The target is acylphosphatase from the Parcubacteria group.

Target sequence: MKKEFRATVRGRVQLVMYRDFAARTARRLGVSGTVRNLPDGSVEIVAQGAPSALAAYLERLRRGPLLSKVEHVDAQWQEPTEALRDFEIVYA

Starting minibinder sequence: MKKRKFEIQIEDIETGEKYSKRVEVVRSNFLEVDVKKVAKNLEIGKKYRLLLYEIDKKGKKKFVDTDVFELESPISKYFIDLPGLKLQ

Predicted starting complex, target first:
Amino acid sequence: MKKEFRATVRGRVQLVMYRDFAARTARRLGVSGTVRNLPDGSVEIVAQGAPSALAAYLERLRRGPLLSKVEHVDAQWQEPTEALRDFEIVYA
Amino acid sequence: MKKRKFEIQIEDIETGEKYSKRVEVVRSNFLEVDVKKVAKNLEIGKKYRLLLYEIDKKGKKKFVDTDVFELESPISKYFIDLPGLKLQ
Repeated sequence: MKKEFRATVRGRVQLVMYRDFAARTARRLGVSGTVRNLPDGSVEIVAQGAPSALAAYLERLRRGPLLSKVEHVDAQWQEPTEALRDFEIVYA
Repeated sequence: MKKRKFEIQIEDIETGEKYSKRVEVVRSNFLEVDVKKVAKNLEIGKKYRLLLYEIDKKGKKKFVDTDVFELESPISKYFIDLPGLKLQ
């Protein structure tokens, strides 16, 4: 059964290839969704997938890529919205 | 290979002062930028907005993305995500 979370990632997380990291990691774990930079400097992720895949994905998001400094990840679990097939980087 | 042209703007969020630089990119998902070579007199600990535009063959700017950074000494090199490129 698919689940969904929405996460906000804070720290030094924009302009450090975080969205690329999030997308590549999601695809490898079979997680669909989106990642976008927010105007306040944080990164927002919506992720859908199997519960075990999402747990693994969230753990990776807390580490981030080498250039990042992840200070906080706030994840809220929610009912799946529209079913997503792919993982996309969203630009403004 | 295709060359893509971009304009990077750095804006002081408090004052609205802007600096810009145009760059060309070939086959990359990222653009490494040294922000101190785009903007003068950046202040450590201050937040800035980076705006990215893509420039078409006719010279028109299309807004692509915006990002925020806080300048930290000695870090001045940042990586801008570029849309629309798939690496094979």

All structures and binding effects described here are computed rather than measured.

Binder mutant p.Asp81Val is predicted to behave as a severely compromised binder relative to the starting design. Asp81, on binder strand 6, forms a salt bridge with the target's helical Arg19. Valine cannot pair with that charge, which may explain why the mutant has no reliable placement on the target. The starting design remains the current lead.

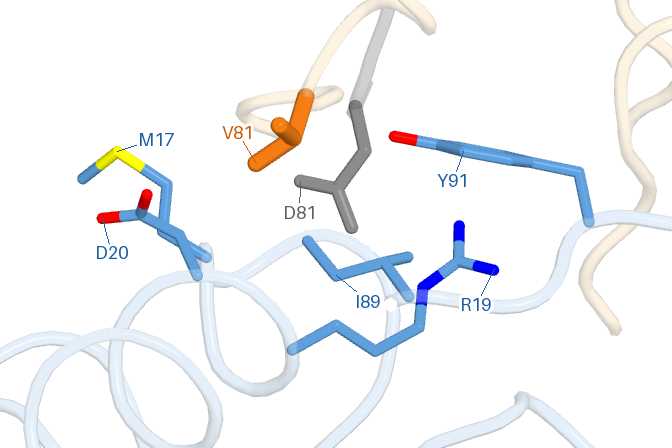
Replacement p.Asp81Val is laid onto the earlier pose, with the old side chain gray, the new one orange, and target Met17, Arg19, Asp20 and Tyr91 blue. Throughout, dashed lines are the polar contacts of just the one model drawn; the text counts only contacts that most of the models share.

Together, p.Phe69Tyr and p.Ile75Glu seem to hurt predicted binding badly and are dropped. Phe69 on strand 5 rests against target Leu15, while loop residue Ile75 grazes target Arg12. The mutant's binding geometry is uncertain. A hydroxyl beside leucine could be costly, but its effect cannot be separated from that of the new charge.

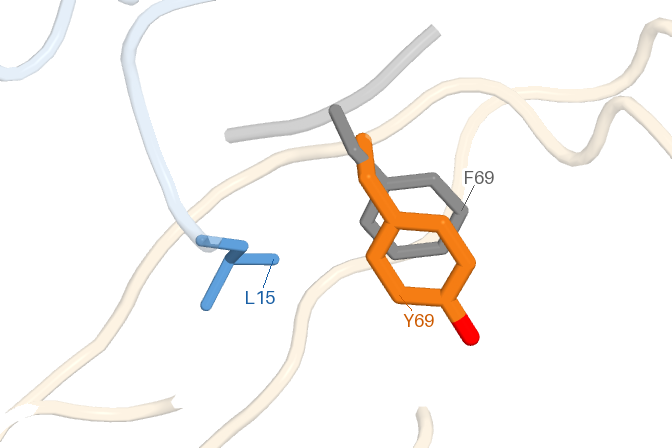
Replacement p.Phe69Tyr is shown beside target Leu15.

Adding p.Thr66Phe to the binder should make binding tighter. Threonine on strand 5 only brushes target Asn37 and Ala92. Phenylalanine lies against both, reaches target Leu38 and Pro39, and hydrogen-bonds to Asn37 through its backbone. The larger, more hydrophobic residue plausibly covers an underused surface, and this mutant becomes the current lead.

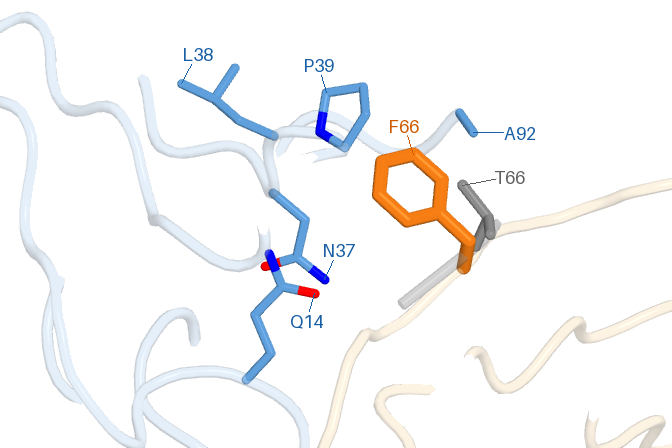
Replacement p.Thr66Phe is shown with target Asn37, Leu38, Pro39 and Ala92.

The predicted affinity of the mutant combining p.Phe30Ile and p.Asp65Met sinks far below that of the current lead. Phe30 on strand 3 contacts target Met17 and Asp20. Asp65 on strand 5 pairs with target Arg19, leans on Tyr91 and hydrogen-bonds to the Ala92 backbone. Methionine cannot reproduce those polar bonds, though either replacement could explain why no convincing complex emerges. Neither is kept.

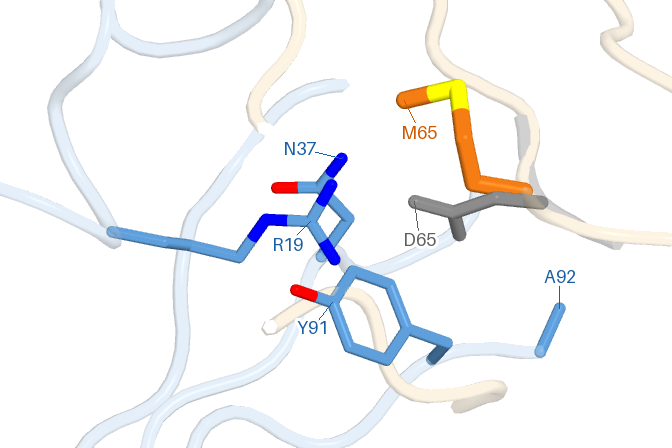
Replacement p.Asp65Met is laid onto the earlier pose near target Arg19, Tyr91 and Ala92.

With p.Phe69Ile, computed binding comes out much weaker than for the current lead. Phenylalanine meets target Leu15, whereas the isoleucine mutant cannot be placed with confidence. Hydrophobicity alone appears insufficient, suggesting that the ring's shape or reach matters, and Phe69 stays.

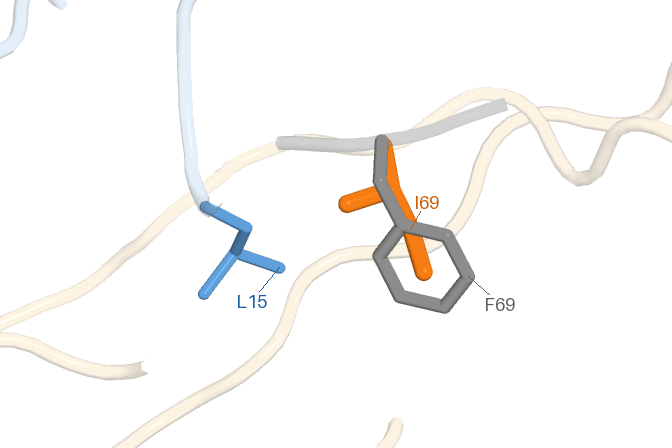
Replacement p.Phe69Ile is shown beside target Leu15.

The p.Asp81Pro form is predicted to grip the target less tightly and is set aside. Proline gives up the salt bridge to target Arg19, but touches Met17 and makes a backbone hydrogen bond to Tyr91. Binder Asp67 and Leu82 also gain contacts, while Phe30 and Asp65 lose some. As with valine, the missing negative charge is a likely liability.

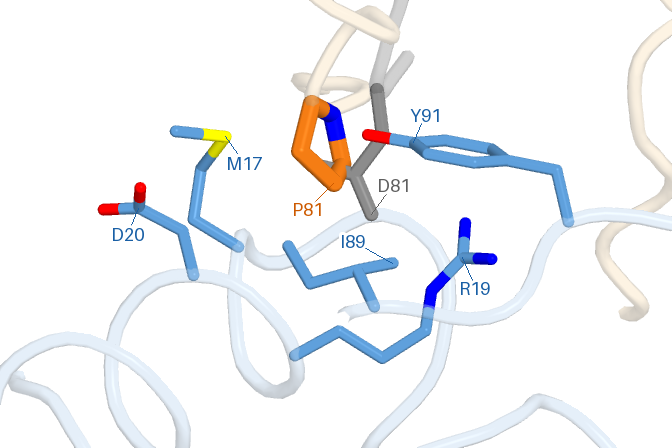
Replacement p.Asp81Pro is shown with target Met17, Arg19 and Tyr91.

The mutant carrying p.Lys77Ile and p.Phe79Tyr is modelled as an improved binder and becomes the current lead. Both sites lie on strand 6, where position 77 makes no lasting target contact before or after. Tyr79 preserves phenylalanine's backbone pairing with target Leu15 and its packing against Met17 and Leu67. Elsewhere, binder Leu82 gains a backbone hydrogen bond to target Tyr91, and binder Phe30 loses touch with target Asp20. These shifts do not clearly explain the gain, and neither replacement can take sole credit.

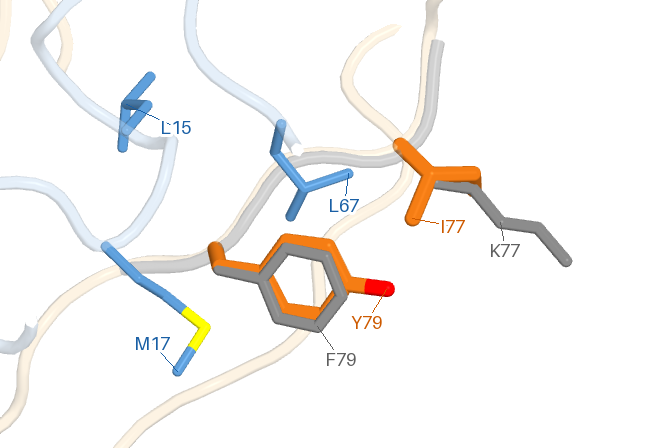
Replacements p.Phe79Tyr and p.Lys77Ile are shown with target Leu15, Met17 and Leu67.

The pair p.Phe66Leu and p.Gln88Phe seems neutral for predicted binding and is not adopted. Leu66 only skims the target around Asn37, Pro39 and Ala92 and loses the backbone bond to Asn37. Binder Asp67 and Leu82 lose hydrogen bonds too, and terminal position 88 has no persistent contact in either form. The contacts do not explain this tolerance, which cautions against treating the Phe66 ring as indispensable.

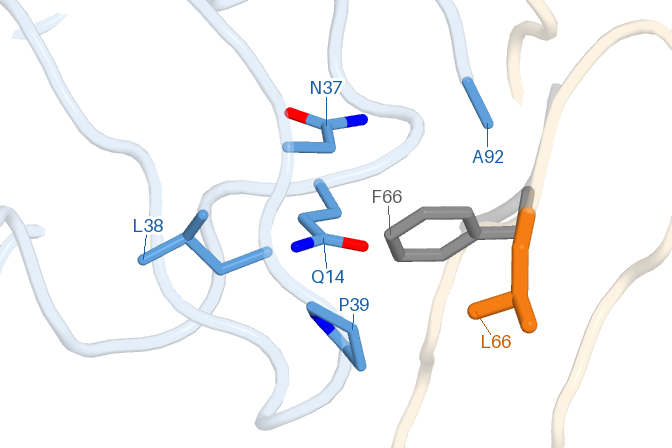
Replacement p.Phe66Leu is shown with target Asn37, Leu38, Pro39 and Ala92.

Introducing p.Asp67Ser is expected to tighten binding, and the mutant becomes the current lead. On strand 5, serine keeps aspartate's packing against target Leu15 and its hydrogen bond to Asn37, but gives up the Arg19 salt bridge and the bond to the Leu15 backbone. Binder Ile75 settles against target Arg12, while binder Leu82 loses its bond to target Tyr91. With binder Asp65 and Asp81 already engaging Arg19, another carboxylate may cost more to strip of water than it repays.

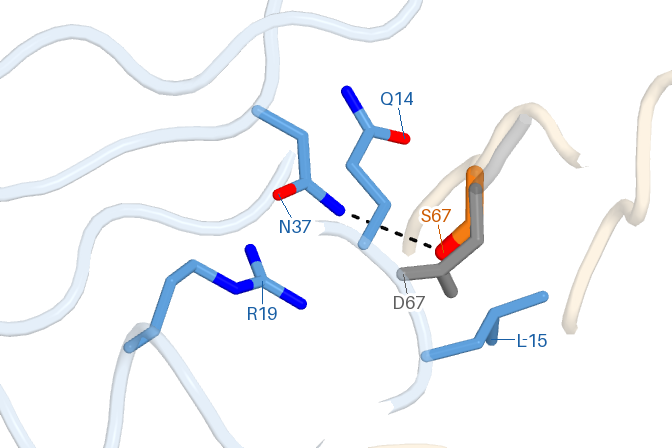
Replacement p.Asp67Ser is shown with target Gln14, Leu15, Arg19 and Asn37.

The p.Asp65Leu mutant's computed affinity falls far below that of the current lead, so aspartate stays. Leucine is similar in size but can supply neither the salt bridge to target Arg19 nor the side-chain hydrogen bond to the Ala92 backbone, and no dependable pose results. This lone replacement suggests that the carboxylate itself matters.

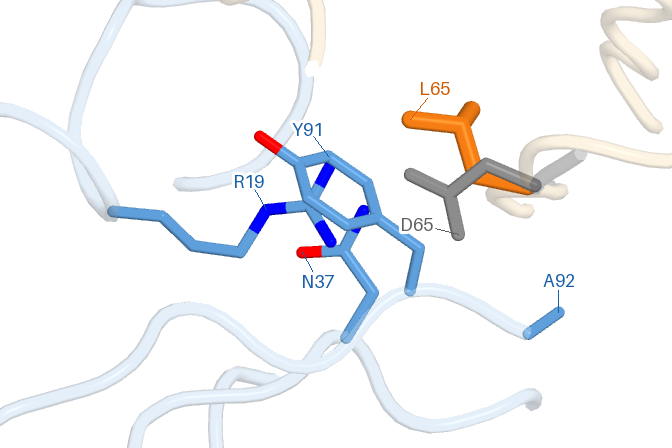
Replacement p.Asp65Leu is laid onto the earlier pose near target Arg19, Tyr91 and Ala92.

With p.Tyr79Asp, modelled binding comes out much weaker, and tyrosine is retained. Aspartate keeps the backbone pairing with target Leu15 and the contact with Met17, but no longer reaches Leu67. Binder Ile75 also slips off target Arg12. A short, charged side chain probably suits this hydrophobic patch poorly, even when the backbone bond survives.

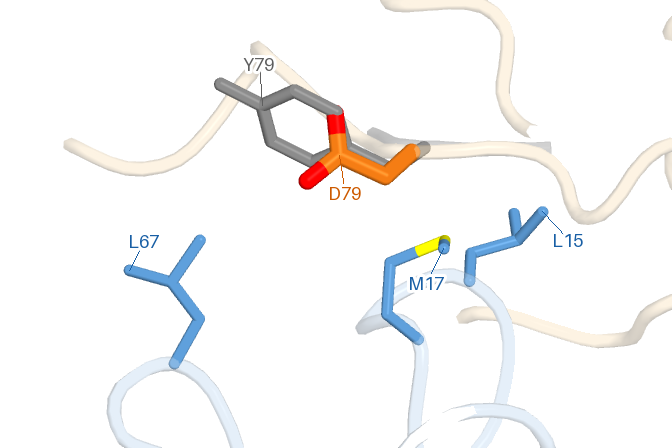
Replacement p.Tyr79Asp is shown with target Leu15, Met17 and Leu67.

The form bearing p.Phe63Trp and p.Tyr78Trp is predicted to hold the target far less tightly and is discarded. Position 63 on strand 5 still meets target Ala92, although binder Phe66 loses its contact there. On strand 6, Trp78 extends beyond tyrosine's contact with target Leu15 to reach Arg12 and Val16. Wider contact need not mean better fit, and either bulky indole might disturb the interface.

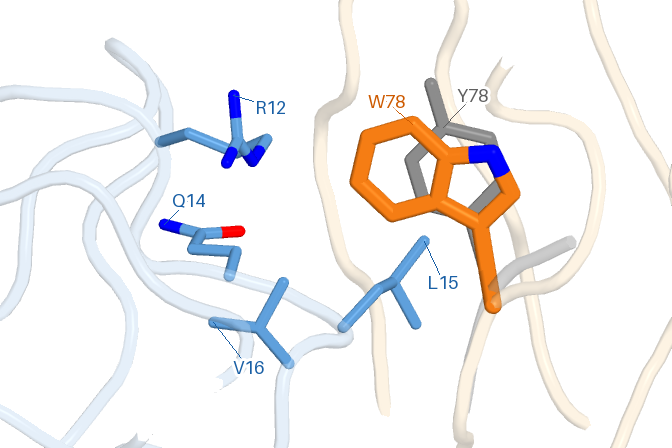
Replacement p.Tyr78Trp is shown with target Arg12, Gln14, Leu15 and Val16.

The mutant with p.Phe30Trp and p.Ile80Met behaves computationally as a compromised binder and is not carried forward. Trp30 retains contact with target Met17 but not Asp20, while Met80 on strand 6 lies against target Leu15 as isoleucine does. A poorer ring fit or methionine's greater flexibility could be responsible.

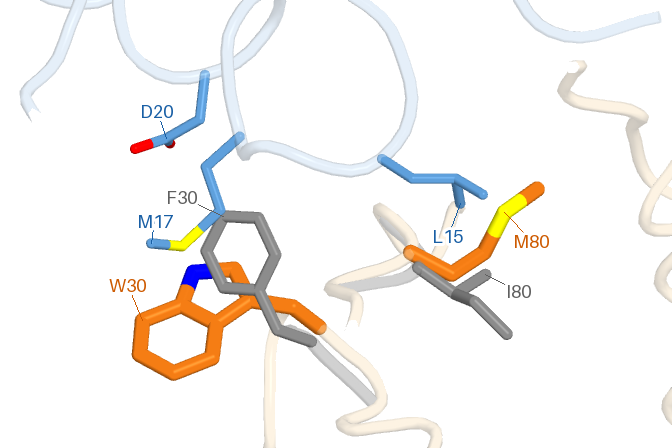
Replacements p.Phe30Trp and p.Ile80Met are shown with target Leu15, Met17 and Asp20.

Combining p.Glu72Leu and p.Tyr78Gln seems to harm predicted binding greatly, leaving the current lead unchanged. Loop residue Glu72 forms a salt bridge with target Arg12, which leucine scarcely reaches, and binder Ile75 loses its packing there too. Gln78 still meets target Leu15, but offers a polar amide in place of an aromatic face. Either change could contribute.

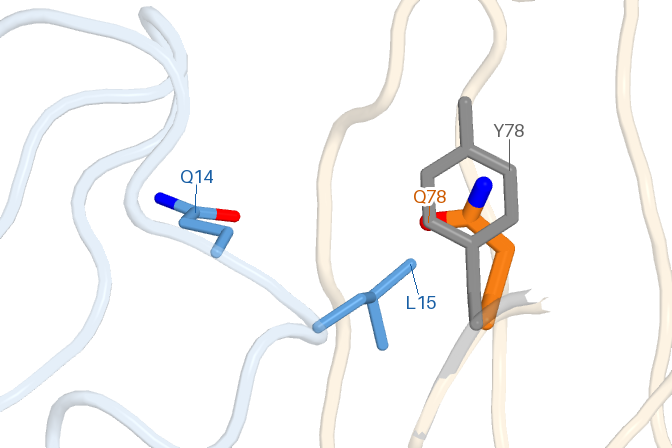
Replacement p.Tyr78Gln is shown with target Gln14 and Leu15.

Adding p.Leu85Pro should leave predicted binding about the same. Neither residue at this binder loop position engages the target steadily, which probably explains the indifference. Leucine stays.

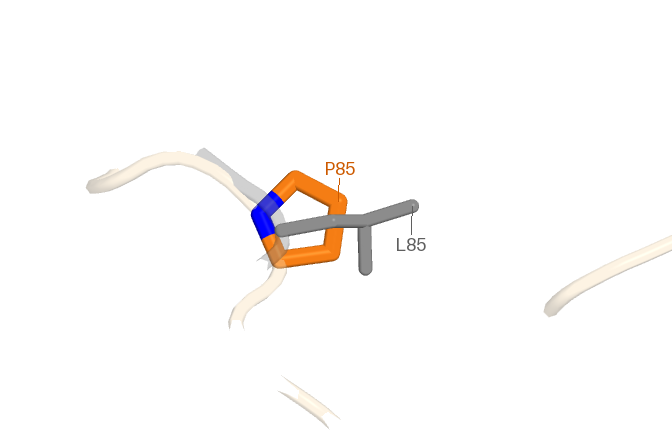
Replacement p.Leu85Pro is shown with no target residue near enough to draw.

The p.Ser67His mutant's predicted affinity stays roughly level with that of the current lead, which keeps serine. Histidine likewise contacts target Leu15 and hydrogen-bonds to Asn37, while binder Asp81 gains contact with target Met17. The site appears to accept largely uncharged hydrogen-bonding side chains of quite different sizes.

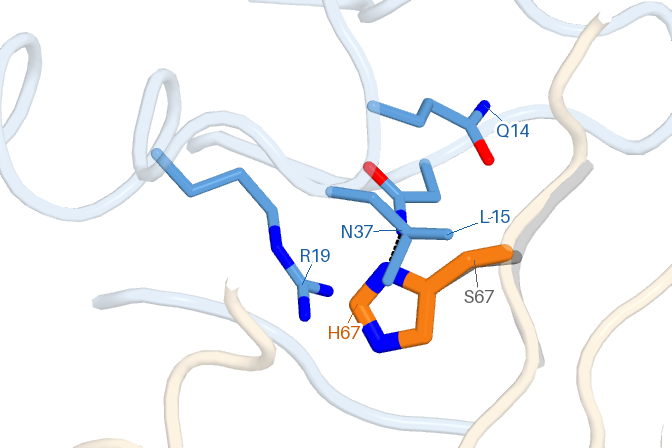
Replacement p.Ser67His is shown with target Gln14, Leu15, Arg19 and Asn37.

The best design overall carries p.Thr66Phe, p.Asp67Ser, p.Lys77Ile and p.Phe79Tyr. It is predicted to bind far better than the starting design, with a confidently modelled interface.

Final sequence: MKKRKFEIQIEDIETGEKYSKRVEVVRSNFLEVDVKKVAKNLEIGKKYRLLLYEIDKKGKKKFVDFSVFELESPISIYYIDLPGLKLQ

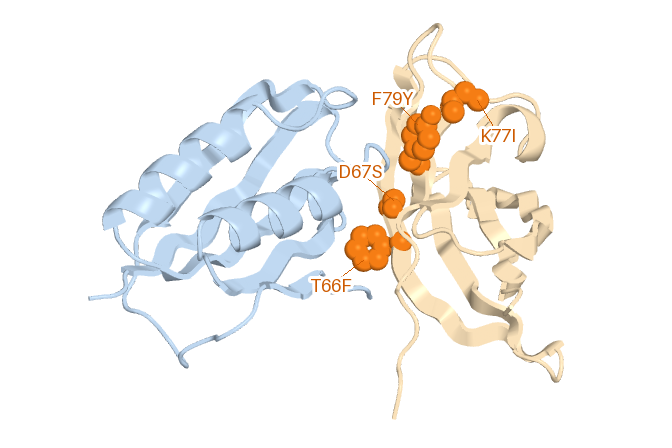
The whole final complex shows the target in pale blue, the binder in pale orange, and side chains that differ from the start as orange spheres.

Against this target, the predictions favor a binder whose strands 5 and 6 combine backbone hydrogen bonds with hydrophobic cover. Binder Val64, Phe66, Val68 and Tyr79 bond through their backbones to target Ala92, Asn37, Gln14 and Leu15, respectively, and binder Leu50, Phe69, Tyr78 and Ile80 gather around that same leucine. The preferred side chains are phenylalanine at 69, an aromatic ring at 79 spanning target Met17 and Leu67, and phenylalanine over threonine at 66, where leucine may also serve.

Charge is favored selectively: binder Asp65 and Asp81 pair with target Arg19, while position 67 does better with serine or histidine bonding to target Asn37. Binder Glu72 opposite target Arg12 also looks worth keeping, though it is changed only in a double mutant. The predictions argue against nonpolar replacements at 65 or 81, isoleucine at 69 and aspartate at 79. On the less certain evidence of paired replacements, they also discourage tyrosine at 69, glutamine at 78, and tryptophan at 30, 63 or 78.